# Side-chain swaps in an antibody Fv against D-ribose pyranase

The target was bacterial D-ribose pyranase: MKKIGVLNQGISEVIAGMGHKDQLVIGDCGLPIPQGIRRIDIALTPGVPGFLETLCVILQELEVESAVIANEMETVSPKMYEGVKELLGAVPIHRCSHEEFKEMNQKAVAVIRTGECTPYANIILNSGVNF

The starting Fv, with its heavy chain (HC) and light chain (LC) each numbered sequentially, was: VH: QVQLVQSGAEVKKPGASVKVSCKASGYTSKLRASHWVRQAPGQGLEWMGYINLPIGKTKYAQNFQDRVTMTRDTSISTAYMELSRLRSDDTAVYYCARTRTEQDTNAMDYWGQGTTVTVSS VL: DIVMSQSPSSLSASVGDRVTITCKSSQSLLFKISGKNALAWYQQKPGKSPKLLIYWADKLESGVPDRFSGSGSGTDFTLTISSLQPEDFATYYCQQYTNTYTFGQGTKLEIK

All structures and outcomes here came from computer predictions, not from experiments.

1. HC I55V/LC N99K left computed binding about level with the starting design, the first parent. In CDR-H2, isoleucine had rested against target L59, while valine touched Q60 and L87 as well. In CDR-L3, lysine replaced a hydrogen bond to target E65 with a salt bridge. However, HC K57 lost its hydrogen bond to the backbone of target L59, so gains and losses may have cancelled. Neither swap was kept.

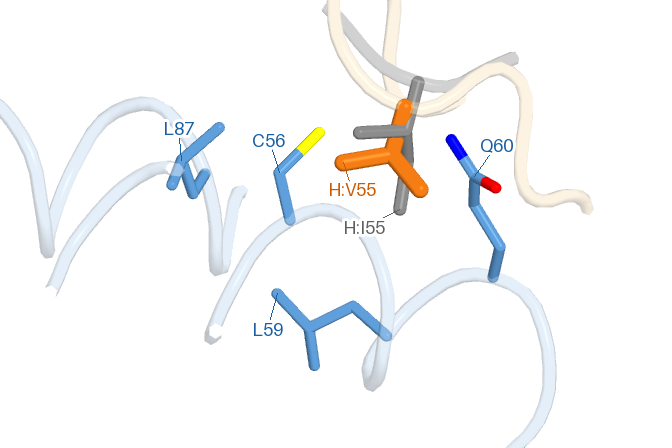
HC I55V is shown with target C56, L59, Q60 and L87, the old side chain in gray, the new in orange and the target residues in blue. In every panel, a dashed line is a polar contact in that particular model; a bond that most other predictions lack is treated as absent in the text.

2. HC L31V/LC F31L made the modelled interaction far weaker, and the parent stood. The CDR-H1 leucine had only grazed target E86, whereas the CDR-L1 phenylalanine had packed against target V68 and H94. The variant could not be placed reliably on the target, so its contacts were unknown. Loss of the aromatic ring was a plausible cause, but the swaps were not tested separately.

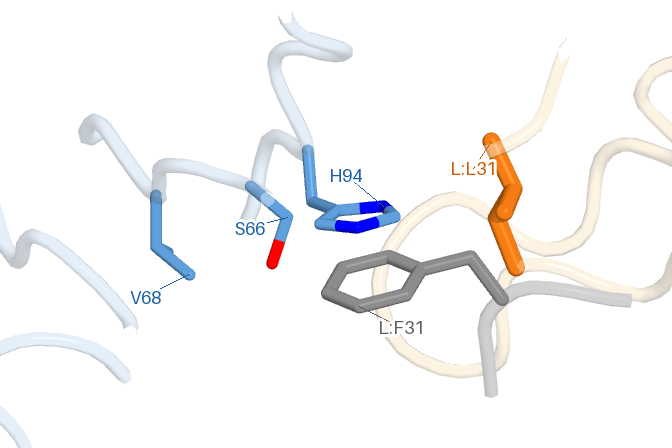
LC F31L is shown with target S66, V68 and H94.

3. HC R32K was comparable to the parent by the score and was not adopted. This CDR-H1 arginine had lain against target K85 and G89 and hydrogen-bonded to their backbones. Lysine lost those bonds but kept the positive charge and packed against target E86 and G89, which perhaps compensated.

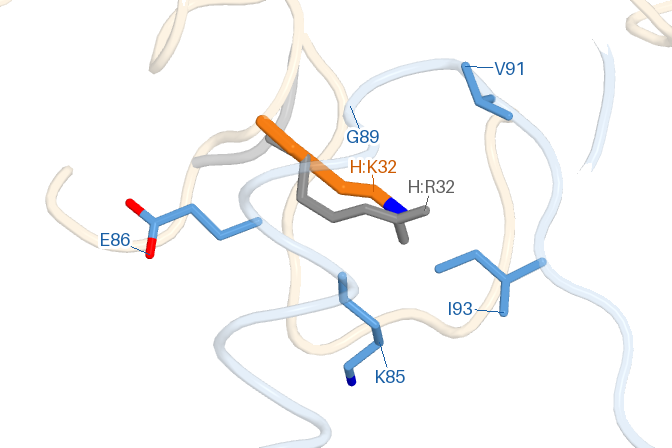
HC R32K is shown with target K85, E86, G89, V91 and I93.

4. With HC E102R, computed binding hardly moved, so the parent remained. Both side chains at this CDR-H3 position merely brushed target K85, which may explain why a charge reversal mattered so little. Two hydrogen bonds also disappeared without evident cost, from HC R32 to the target K85 backbone and from HC D104 to target Y81.

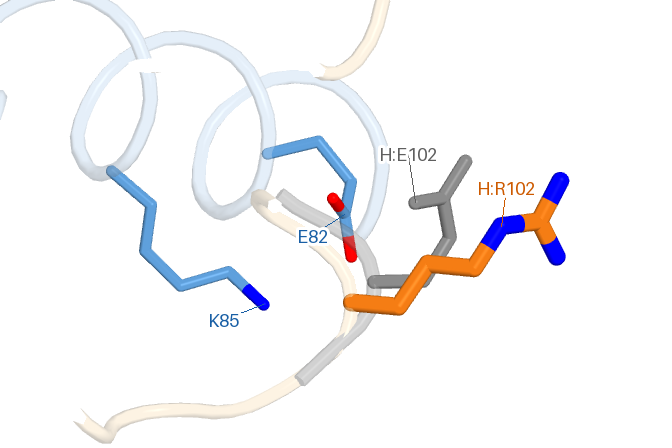
HC E102R is shown with target E82 and K85.

5. LC S34D was predicted to stabilize the complex, and this variant became the parent. Like serine, the CDR-L1 aspartate packed against and hydrogen-bonded to H94, on a target strand. Neighboring LC I33 gained contact with that histidine, while HC K30 stopped packing against target E86. A carboxylate may have been the better partner for histidine, particularly near the positive charges of target R95 and LC K36.

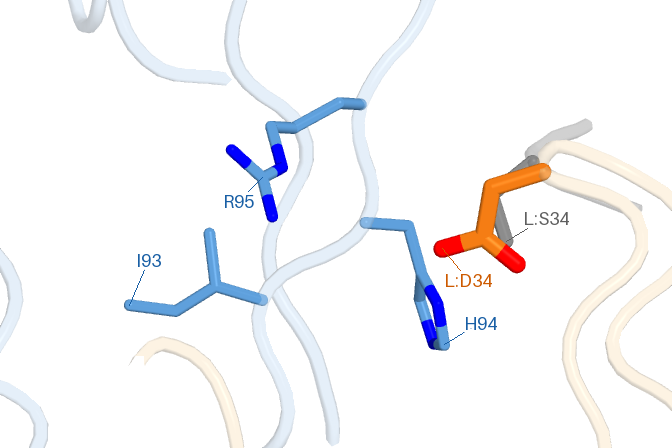
LC S34D is shown with target I93, H94 and R95.

6. HC R32K, made on the new parent, left the modelled interaction essentially unchanged and was set aside. Arginine had contacted target K85 and E86 and hydrogen-bonded to the G89 backbone. Lysine packed against target K85 and G89 without that bond, again suggesting that a long, positive side chain could suffice.

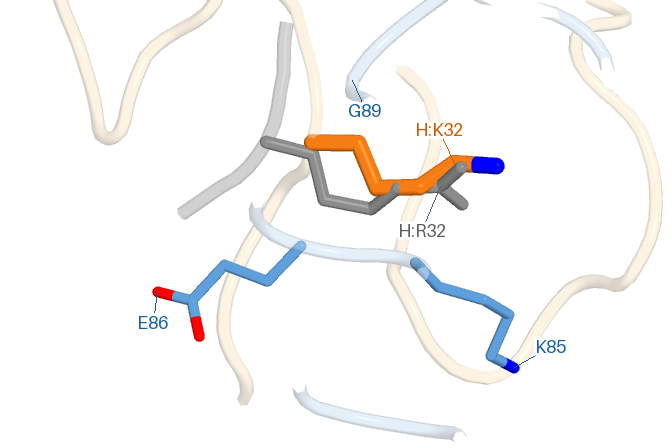
HC R32K is shown with target K85, E86 and G89.

7. HC L31K sent computed binding up and was carried forward. The parent's leucine had made no consistent contact, but lysine lay against E86, on a target helix, and formed a salt bridge with it. HC R32 also gained a backbone-to-backbone hydrogen bond with target E86, and HC P54 came against target L87. Pairing opposite charges probably helped seat the loop on this helix.

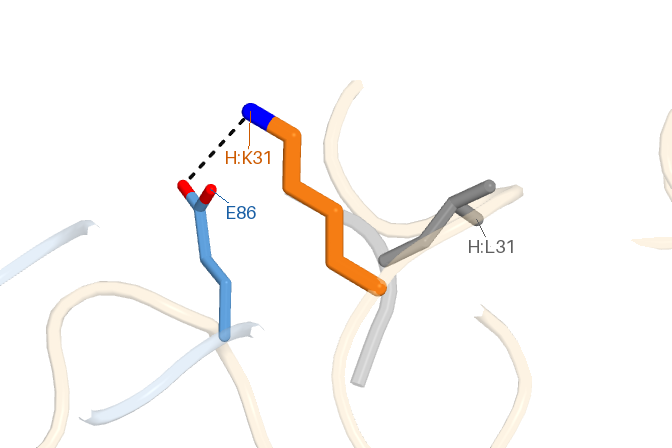
HC L31K is shown with target E86.

8. HC R32K/LC D34S was inferior by the score and was dropped. Lysine only skimmed target K85, E86 and G89, where the arginine residue had hydrogen-bonded to the backbone. Serine lost aspartate's hydrogen bond and packing with target H94. Undoing the favorable LC swap was a likely cause, since HC R32K alone had been neutral, although that was on earlier parents.

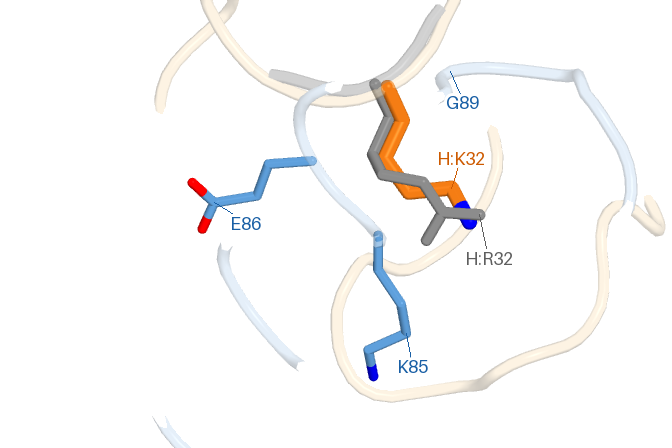
HC R32K is shown with target K85, E86 and G89.

9. HC R32T/LC K36Y was predicted to destabilize the complex, leaving the parent in place. Neither new side chain held a lasting target contact. Tyrosine removed a CDR-L1 positive charge from beside target R95, in principle a relief, but threonine gave up the hydrogen bonds to target K85, E86 and G89. HC K31 also lost its salt bridge, and HC P54 its contact with target L87. Threonine may have been too short, though the paired swaps left the cause uncertain.

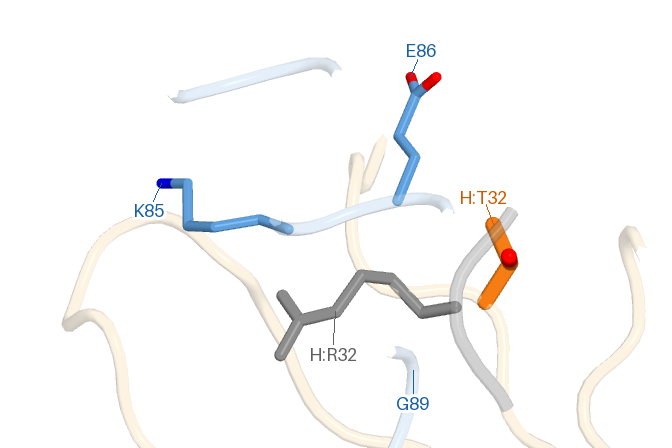
HC R32T is shown with target K85, E86 and G89.

10. LC F31Y made no appreciable difference to computed binding and was not retained. Either ring packed against target H94, and the added hydroxyl apparently contributed little.

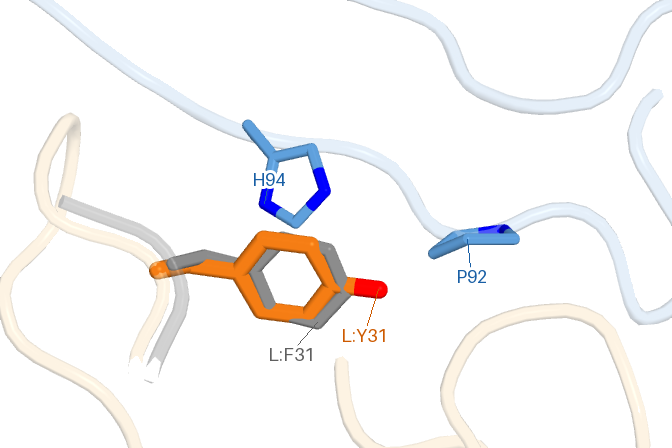
LC F31Y is shown with target P92 and H94.

11. With HC K30T/P54A, the modelled interaction got stronger, and both swaps entered the parent. In CDR-H1, HC K30 had no longer held a steady contact, and threonine just grazed target E86. In CDR-H2, alanine rested on target L87 as proline had. The HC K31 salt bridge and the HC R32 backbone bond to target E86 were both lost, so the contacts did not explain the gain. Either swap might have let its loop settle more comfortably.

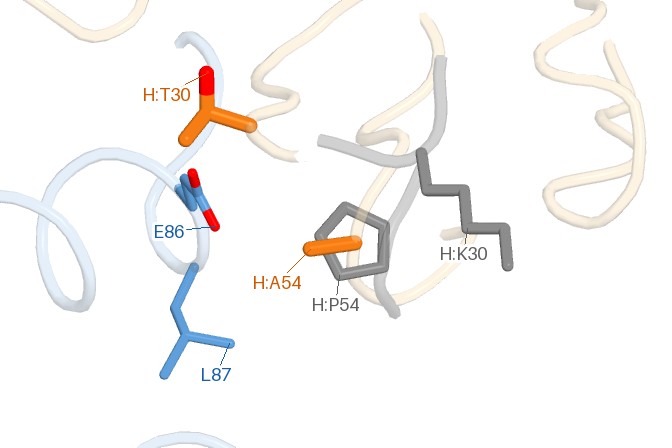
HC K30T/P54A is shown with target E86 and L87.

12. LC F31Y, repeated on this parent, was about equal by the score, and phenylalanine stayed. Tyrosine again preserved the packing against target H94, consistent with the ring being the useful feature.

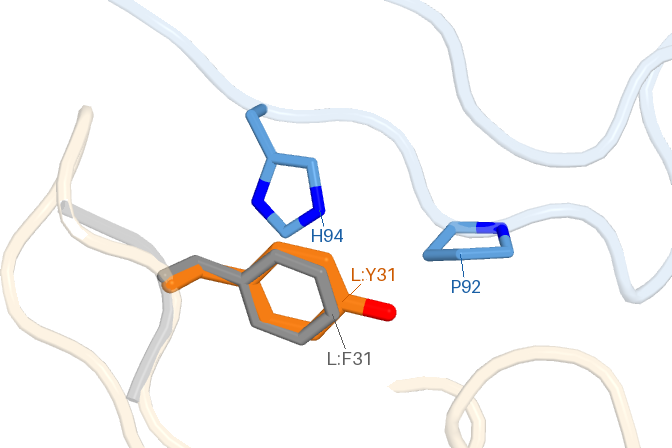
LC F31Y is shown with target P92 and H94.

13. HC T99Q brought computed binding down and was discarded. This CDR-H3 threonine had made no persistent target contact, and glutamine scarcely reached target G89 and A90. Elsewhere, LC I33 gained packing against target C96, and LC K36 no longer sat close to target R95. Neither change accounted for the decline; the longer side chain may have crowded the base of the loop.

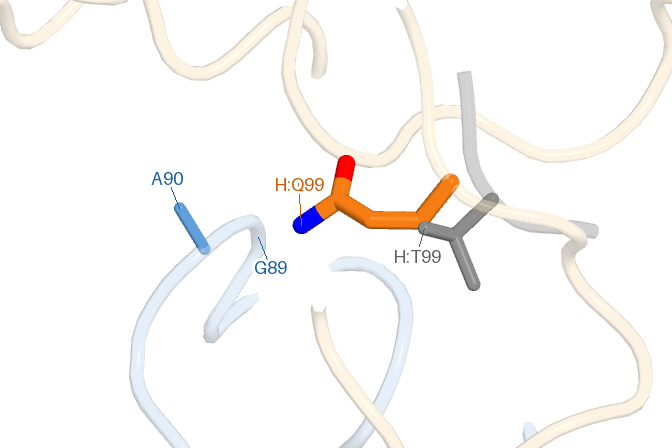
HC T99Q is shown with target G89 and A90.

14. HC M108L was predicted to leave the complex about as stable as before and was not taken forward. Neither side chain at this CDR-H3 position engaged the target. HC D104 lost its hydrogen bond to target Y81, as in variant 4, again without clear penalty.

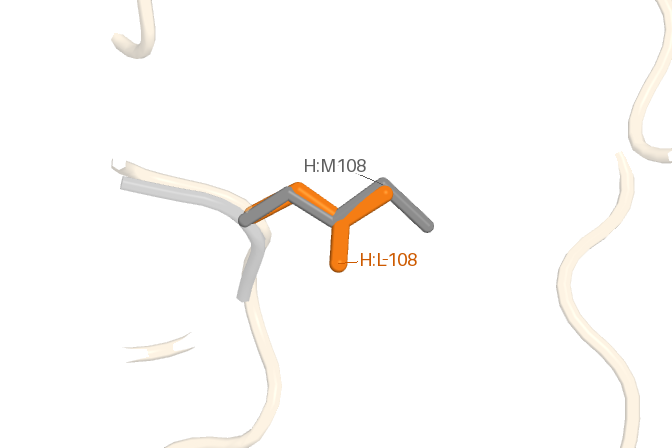
HC M108L is shown, with no target residue near enough to draw.

The best design was variant 11, which carried HC K30T/L31K/P54A and LC S34D and was far superior to the start by the score, with a confidently predicted interface: VH: QVQLVQSGAEVKKPGASVKVSCKASGYTSTKRASHWVRQAPGQGLEWMGYINLAIGKTKYAQNFQDRVTMTRDTSISTAYMELSRLRSDDTAVYYCARTRTEQDTNAMDYWGQGTTVTVSS VL: DIVMSQSPSSLSASVGDRVTITCKSSQSLLFKIDGKNALAWYQQKPGKSPKLLIYWADKLESGVPDRFSGSGSGTDFTLTISSLQPEDFATYYCQQYTNTYTFGQGTKLEIK

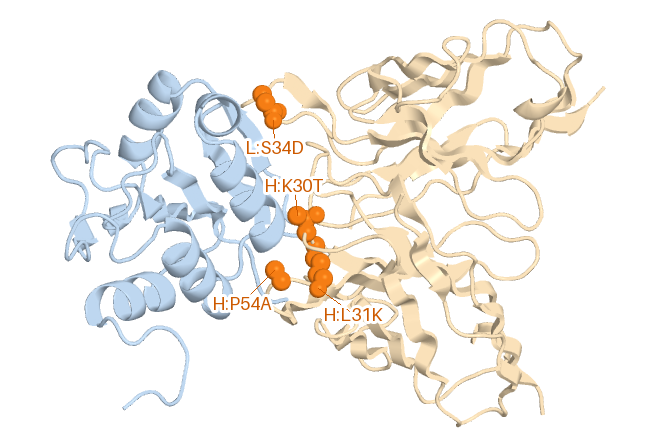
The whole final complex is shown with the target in pale blue, the binder in pale orange and side chains that differ from the start as orange spheres.

Overall, the predictions favored a binder that surrounded target H94 with an aromatic ring at LC 31, hydrophobic packing from LC I33, and aspartate over serine at LC 34. Along target K85 to G89, they favored a long, positive side chain at HC 32, threonine and alanine together at HC 30 and 54, and lysine over leucine at HC 31, although its salt bridge did not persist.

The rest of the modelled interface relied on positions that were never varied. HC A33, Y50 and N106 and LC Y101 gathered around target A90, and HC I55 covered target L59. HC N52 and T101 hydrogen-bonded to target L87 and K85, respectively, while HC K57 and D104 supplied opposite charges for target E63 and R95.

The predictions argued against glutamine at HC 99 and against the pairs of swaps that removed the LC 31 ring, shortened HC 32 to threonine or returned LC 34 to serine.